# A nanobody against 2-hydroxychromene-2-carboxylate isomerase

A protein surface that mixes aromatic rings, exposed backbone and charged side chains sets a binder conflicting demands: it must cover the nonpolar groups without leaving the polar ones unpaired. Such a site, formed by loops and helical residues, was approached here with a nanobody. The target was 2-hydroxychromene-2-carboxylate isomerase from Pseudomonadota. All structures and outcomes were computed, and none was measured in a laboratory.

Target sequence: MIEPDFITDLGSPNAYLVHKVLPQIESRTGARFRYRPCLLGGIFKETGNQSPFFAFADIKHKLDYEMLEVRRYVAAHDLTAFKFNSHFPMNTLTLMRMAASVELDAPDQLRAFFDAGFVGMWELDRDFTQDEVIRAHFSDAGFDADRLLARTSDTEVKAHLIANTQDAVGRGVFGMPTIFVGEEMFYGKERLAQIEAQILRQLS

Starting nanobody: QVQLQESGGGLVQAGGSLRLSCAASGNIKGQGIMGWYRQAPGKEREFVAAINGRSPPKYADSVKGRFTISRDNAKNTVYLQMNSLKPEDTAVYYCASLITQYWGQGTQVTVSS

Here is the predicted structure of the unmutated complex.
């Protein structure tokens, strides 16, 4: 079994788009993507990078093209529930600490945690800068949201998210979505065909 | 539906200052990515400044140190403070919501020598 790493943060619309398509690749290949909570804001700080939805403000045609590519991806994969979050860009530190606590305490629930969070962020337009919105949303999704929120202040959880983020930067990550198939790095939502081909090569 | 309304343009002497405002209506609550662009007669629309609330504002090289973009989220308004104005700053200034690709109607700024 191949377990590619999916470097991800709930605040990335392109990570949401990849998340929605990964099950098709898993079904075709038998691979199981391992979700790795990392703080995108931390990656940007360490590498000097910026969100592609802001970085090209001075090259307006390139920024426009970025939005065109999102629309094309949505259409190509029939992701009709997708809505660009009206609170973007959002500080996701609390959410990603919650994800880190799930990775530590209940790793079998991590995929479900990301699925619930991506739905809230990119299908339901939730303002996850507000703890009460987080609490209601994740409770409705079947999580003990009070416990997850309380865990975000624990030194172990903070250190885990930092370590994940530092490890990703050390492997060359500069943005999201990023996927590793073994040691092979793939950046961007448009790389899924290359990722699948690499998985198939490593299976043989 | 988002609508953007610029104001604060006018005629000013070189070295002077103006403050442009961009009032947004509709649902851009929560810090959309906003920018200012300008277009001089016979030229392409060019970037001036952008703000997203999560990283330092971005400026065109020609305006760095002279212009400051800011926002007041309570008023749903973006500002462009323009100091040390030069005749080459003469243009129609447009406010834009970059994710939703909405534009204002523009406000004229004229800098006389």
């Amino acid at each position: 079994m191949i377990e590619p790493d999916f470097i991800t943060d709930l605040g990335s619309p392109n990570a949401y788009l990849v998340h929605k398509v990964l099950p098709q690749i898993e079904s075709r290949t038998g691979a199981r993507f391992r979700y790795r909570p990392c703080l995108l804001g931390g990656i940007f700080k360490e590498t000097g990078n910026q969100s592609p939805f802001f970085a090209f403000a001075d090259i307006k045609h390139k920024l426009d093209y970025e939005m065109l590519e999102v629309r094309r991806y949505v259409a190509a994969h029939d992701l009709t529930a997708f809505k660009f979050n009206s609170h973007f860009p959002m500080n996701t530190l609390t959410l990603m600490r919650m994800a880190a606590s799930v990775e530590l305490d209940a790793p079998d629930q991590l995929r479900a945690f990301f699925d619930a969070g991506f739905v809230g962020m990119w299908e339901l337009d939730r303002d996850f800068t507000q703890d009460e919105v987080i609490r209601a949303h994740f409770s409705d999704a079947g999580f003990d949201a009070d416990r997850l929120l309380a865990r975000t202040s624990d030194t172990e959880v903070k250190a885990h998210l930092i370590a994940n983020t530092q490890d990703a930067v050390g492997r060359g990550v500069f943005g999201m979505p990023t996927i590793f198939v073994g040691e092979e790095m793939f950046y961007g939502k448009e790389r899924l065909a290359q990722i699948e081909a690499q998985i198939l090569r490593q299976l043989s | 539906q988002v609508q953007l309304q610029e104001s604060g343009g006018g005629l000013v002497q070189a070295g002077g200052s103006l403050r442009l405002s961009c009032a947004a209506s509709g649902n851009i609550k929560g810090q959309g990515i906003m920018g200012w662009y300008r277009q001089a007669p016979g030229k392409e629309r060019e970037f001036v400044a952008a703000i997203n609330g999560r990283s330092p504002p971005k400026y065109a090289d020609s305006v760095k140190g002279r212009f400051t973009i800011s926002r007041d989220n309570a008023k749903n308004t973006v500002y462009l403070q323009m100091n040390s104005l030069k005749p080459e700053d003469t243009a129609v200034y447009y406010c834009a919501s970059l994710i939703t690709q909405y534009w204002g109607q523009g406000t004229q700024v004229t800098v006389s020598s």

Numbering runs sequentially along each chain, with no antibody scheme applied. In the starting model, the nanobody's CDR1 and CDR2 loops lay against target F53, F54, F88 and P89. CDR3 reached the target's helical residues from K60 to R71, while framework residues Y37, F47 and W103 met the target around A57 and K60. Every mutation was in the nanobody, and each variant was built on and compared with the reference, the best design up to that point.

1. With G32F in CDR1 and N52F in CDR2, computed binding went down sharply. G32 had only grazed target F88, while N52 had rested against target F54 and P89. The variant yielded no reliable pose. One or both new rings may have been too bulky for this edge of the site.

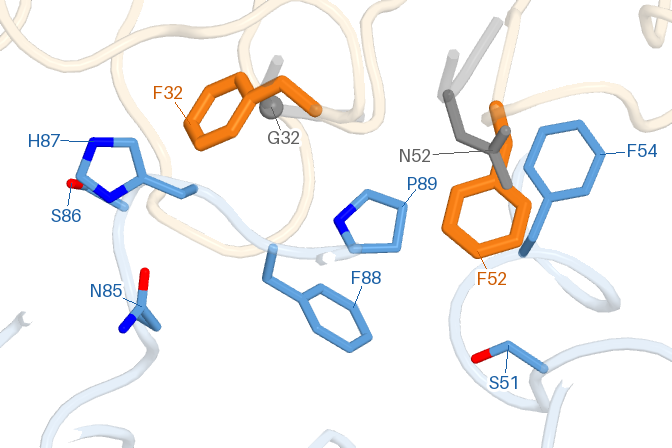
N52F and G32F near target F54, F88 and P89, with old side chains gray, new ones orange and target residues blue. Here and below, any dashes link polar atoms that lie close in one sampled model; the text follows the consensus of the predictions, so the two can differ.

2. The variant carrying I51M in CDR2 and Q101L in CDR3 was expected to be a weaker binder. Position 51 remained marginal, but Q101 had hydrogen-bonded to target D64 and R71, which leucine only brushed. Nanobody Y37, A50 and L98 also lost packing. Removing the amide from beside two charged groups was the likelier cause.

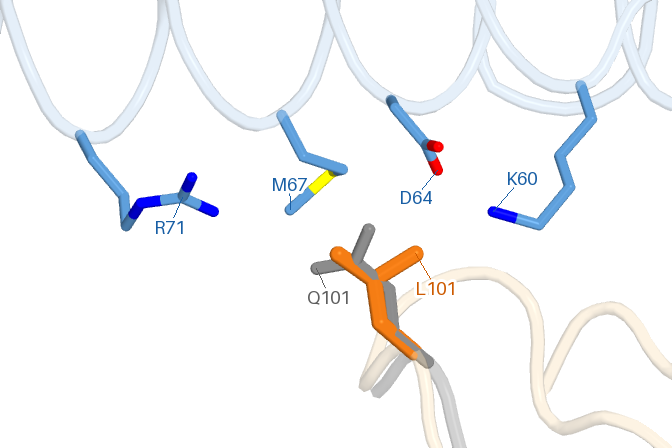
Q101L beside target K60, D64, M67 and R71.

3. R54L, in CDR2, was computed to be favorable and became part of the reference. Arginine had lain against target P89, M90 and N91, and leucine kept the proline and methionine contacts. A compact hydrocarbon probably suited these nonpolar partners better than a long, charged side chain.

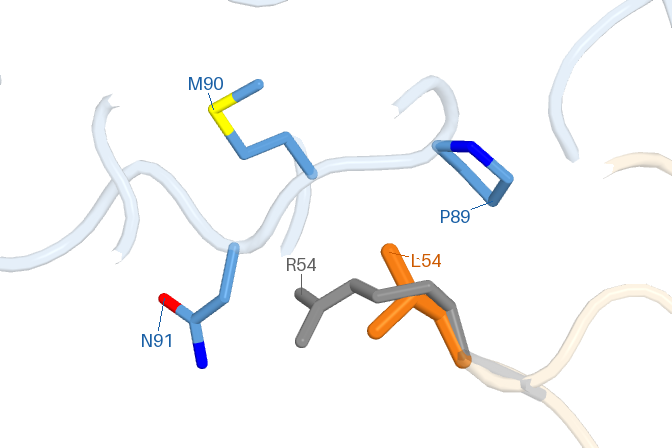
R54L beside target P89, M90 and N91.

4. Together, the CDR1 mutations K29V and Q31I left computed binding essentially unchanged, and the reference stood. Valine met target S86 as lysine had. Isoleucine gave up the glutamine's faint contact with target H87, F88 and P89, while nanobody L54 gained contact with target N91.

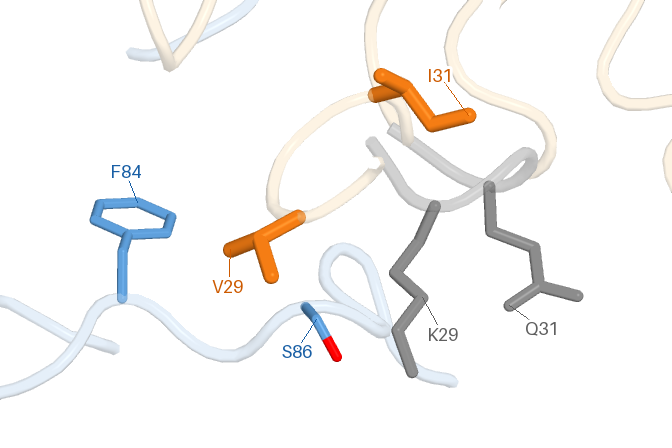
K29V and Q31I near target F84 and S86, with the old binder laid onto the new pose.

5. Combining I33W in CDR1 with K58V in CDR2 was computed to be strongly unfavorable, and no dependable pose emerged. I33 had nestled among target F53, F54, F88 and P89, where tryptophan may not have fitted. K58 had lain against target F54 and hydrogen-bonded to the backbone of A55, a bond that a valine side chain cannot make. Either change could have been responsible.

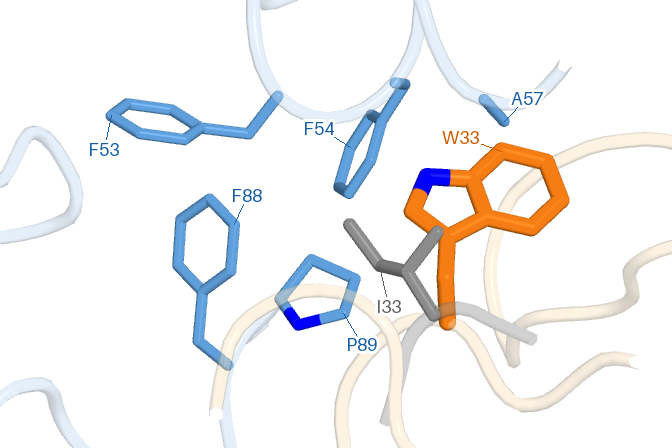
I33W among target F53, F54, F88 and P89.

6. The pair P56A in CDR2 and I99A in CDR3 scored far below the reference in predicted binding. I99 had spanned target F53, M67 and F84, whereas alanine reached only F84, presumably leaving a nonpolar hollow underfilled. Position 56 stayed at the margin of the interface, but removing its proline could also have mattered.

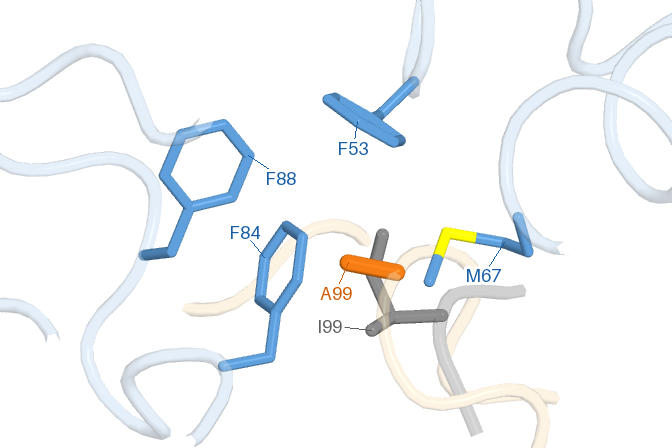
I99A facing target F53, M67, F84 and F88.

7. K29V alone made computed binding go down. Lysine had rested on target S86, and this time valine found no lasting partner, perhaps for lack of reach. The same mutation had been tolerated alongside Q31I, so its effect seemed to depend on its neighbors.

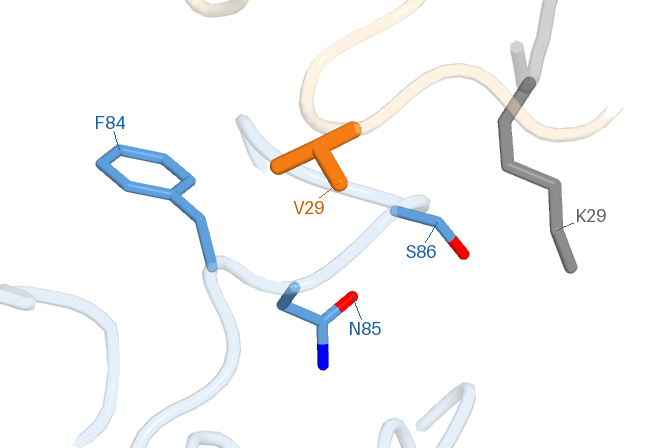
K29V near target F84, N85 and S86, with the old binder laid onto the new pose.

8. P56N gave a variant expected to be a much weaker binder. The contacts did not explain this: both residues merely skimmed target F54, and nanobody K58 even gained a salt bridge to target D58. Proline restricts the backbone and may have held CDR2 in shape, which would also fit variant 6.

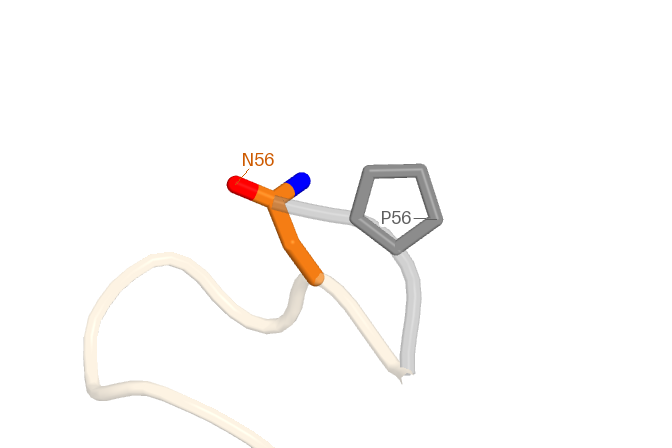
P56N, with no target residue close enough to be drawn.

9. Computed binding went down steeply with Q31L and N52R, and the complex could not be modelled with confidence. Q31 had been peripheral, and another nonpolar residue had been tolerated there in variant 4. Suspicion therefore fell on position 52, where a large side chain had again replaced the asparagine beside target F54 and P89.

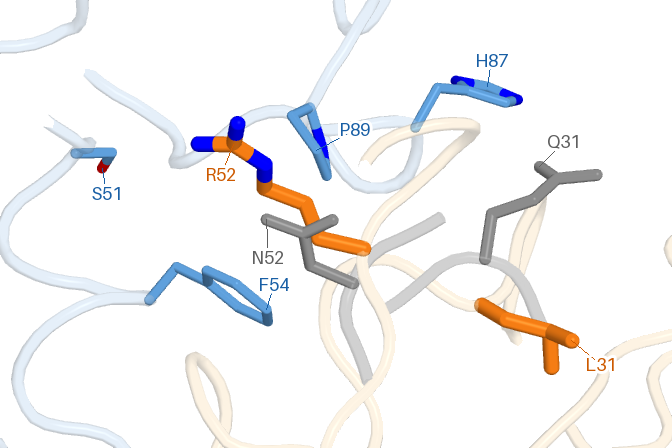
N52R and Q31L near target F54, H87 and P89.

10. A50V with S55Y, both in CDR2, scored about level with the reference in predicted binding and was not retained. Valine kept the contact with target F54 and added A57. Tyrosine lay against target P89, whereas serine had only skirted Q50 and F54. The extra packing brought no net gain.

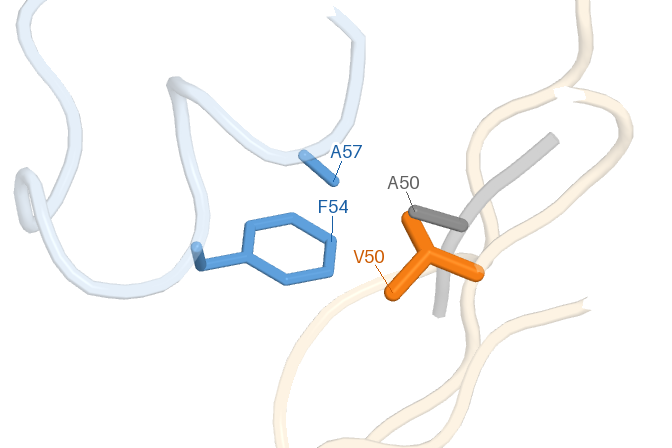
A50V beside target F54 and A57.

11. A50G with L54N was computed to be highly unfavorable, leaving no trustworthy pose. Glycine removed the methyl group that had met target F54, and asparagine put a short polar group where leucine had covered target P89 and M90. Both reduced the nonpolar surface on offer, though their effects could not be separated.

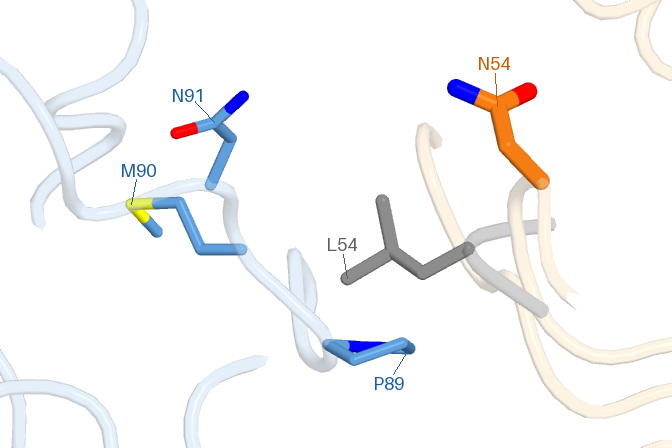
L54N beside target P89, M90 and N91.

12. Swapping the CDR3 isomers, L98I and I99L, lowered computed binding. Position 98 kept target L63 but lost K60, and position 99 lost target M67 while gaining L63 and F88. Nanobody Q101 lost its hydrogen bond to target D64, and W103 its packing on K60. Since size and polarity were conserved, the position of the side-chain branch apparently mattered.

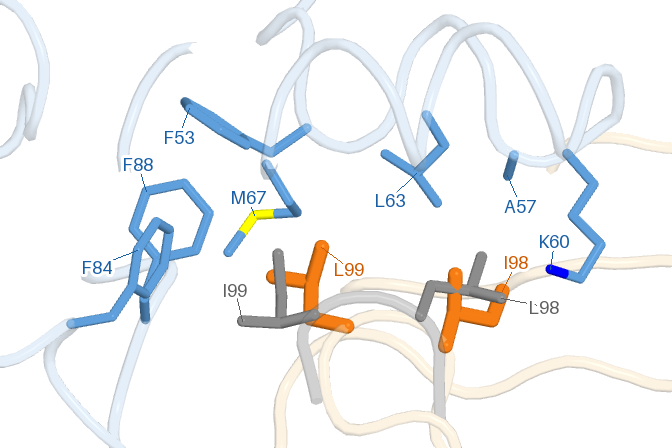
L98I and I99L among target F53, K60, L63, M67, F84 and F88.

13. I33V with N52D was expected to be a stronger binder and became the reference. Of the isoleucine's partners, target F53, F54, F88 and P89, valine retained only F88. Aspartate kept the asparagine's contacts with target F54 and P89, with no salt bridge to explain the gain. Nanobody L54 picked up target N91, and S55 settled on target F54, so trimming position 33 may have let CDR2 sit closer.

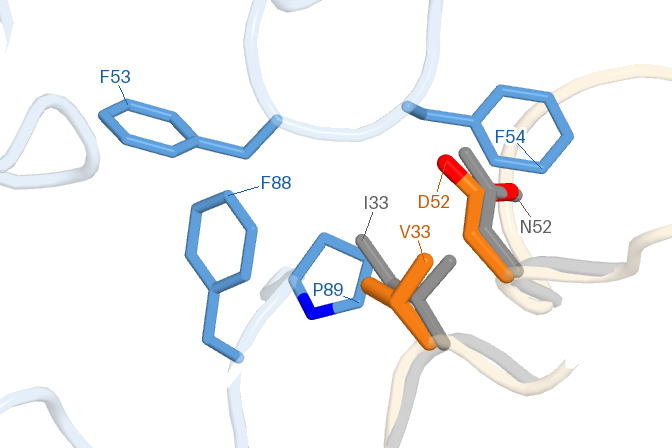
I33V and N52D beside target F53, F54, F88 and P89.

14. For K29N with I99Y, computed binding went down a long way. Lysine had been resting on target H87, which asparagine scarcely reached. Tyrosine kept target M67 and F84 but lost F53, and nanobody V33 lost target F88. A flat ring was probably a poor match for the space isoleucine had filled, although K29N may have shared the cost.

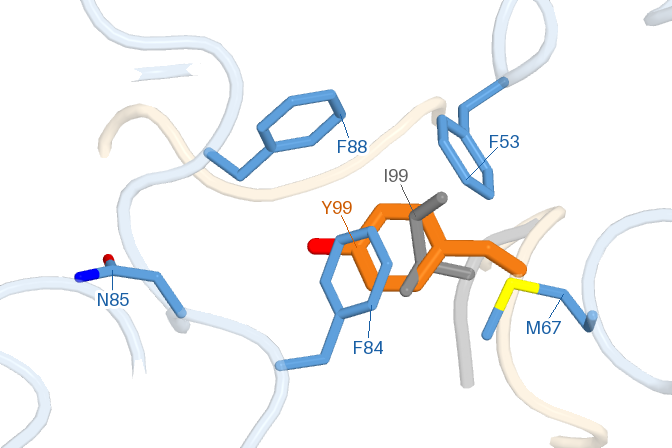
I99Y among target F53, M67, F84 and F88.

15. The CDR1 pair I28P and G32N scored above the reference in predicted binding and replaced it. Position 28 made no persistent contact before or after. Where glycine had only grazed target F88, asparagine hydrogen-bonded to the backbone of S86, H87 and F88, and nanobody K58 gained a hydrogen bond to target Q50. Pairing an amide with exposed backbone was the evident explanation, though proline may have helped by stiffening the loop.

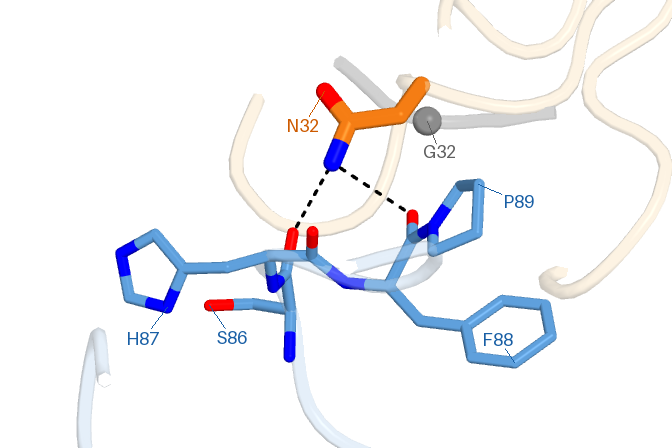
G32N beside target S86, H87, F88 and P89.

16. D52F with K58W was computed to be severely unfavorable, with no credible pose. Phenylalanine again put bulk where a short residue had met target F54 and P89. Tryptophan removed the lysine amine that had bonded to target Q50 and the backbone of A55. Neither mutation was tested alone.

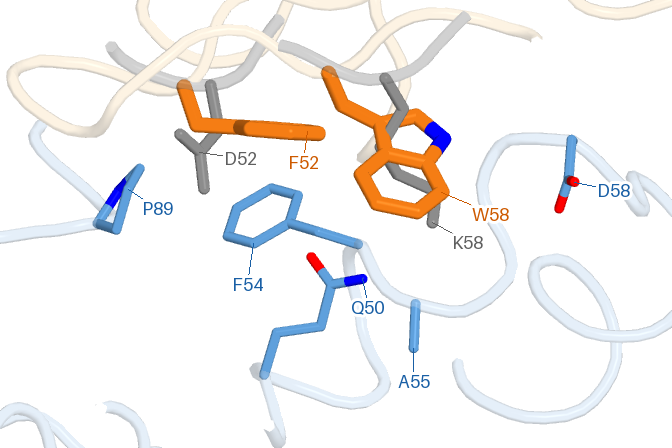
K58W and D52F near target Q50, F54, A55 and P89.

17. I99Q made computed binding go down heavily. Of the isoleucine's partners, target F53, M67, F84 and F88, glutamine kept only F84. Nanobody K58 and Q101 also lost their hydrogen bonds to target Q50 and R71, respectively. An amide was probably ill suited to these nonpolar surroundings, and the disturbance spread across the interface.

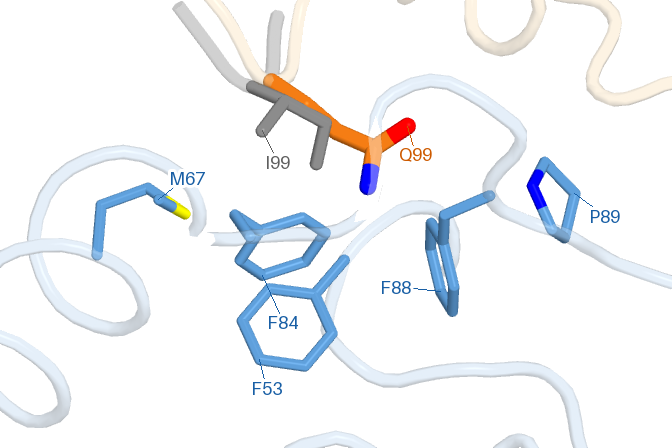
I99Q among target F53, M67, F84 and F88.

The best design was variant 15, carrying I28P, G32N, I33V, N52D and R54L. It was expected to be a far stronger binder than the starting nanobody, and its interface was modelled with confidence.

Final nanobody: QVQLQESGGGLVQAGGSLRLSCAASGNPKGQNVMGWYRQAPGKEREFVAAIDGLSPPKYADSVKGRFTISRDNAKNTVYLQMNSLKPEDTAVYYCASLITQYWGQGTQVTVSS

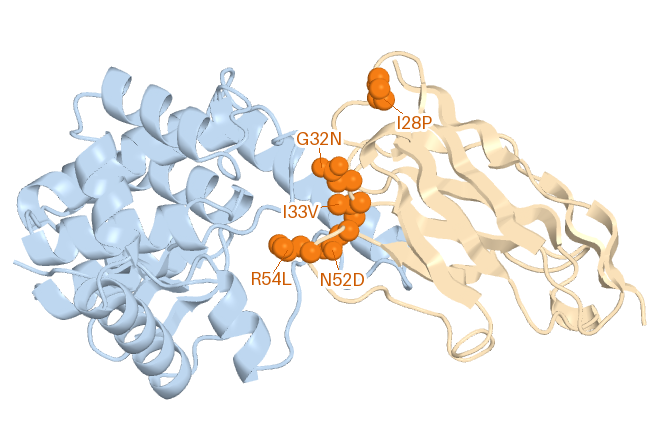
The final complex, with the target pale blue, the nanobody pale orange and side chains that differ from the start as orange spheres.

The predictions favored branched hydrocarbons against the target's nonpolar patches: I99 among target F53, M67, F84 and F88, L54 on target P89 and M90, and L98 against target K60 and L63. Around target F54, F88 and P89 they favored modest side chains, namely V33, A50 and D52. Polar groups fared best where they had defined partners: N32 with the target's S86 to F88 backbone, K58 with target Q50 and the A55 backbone, and Q101 with target D64 and R71. The favored design also kept P56, the framework contacts of Y37, F47 and W103, and K29, which in the final model formed a salt bridge with target D125.

The clearest warnings, from single mutations, were against a polar residue at nanobody position 99, loss of the proline at 56, and shortening K29 on its own. Paired mutations argued less directly against bulky residues at 32, 33 and 52, other shapes at 99, and removal of the hydrogen-bonding groups at 58 and 101.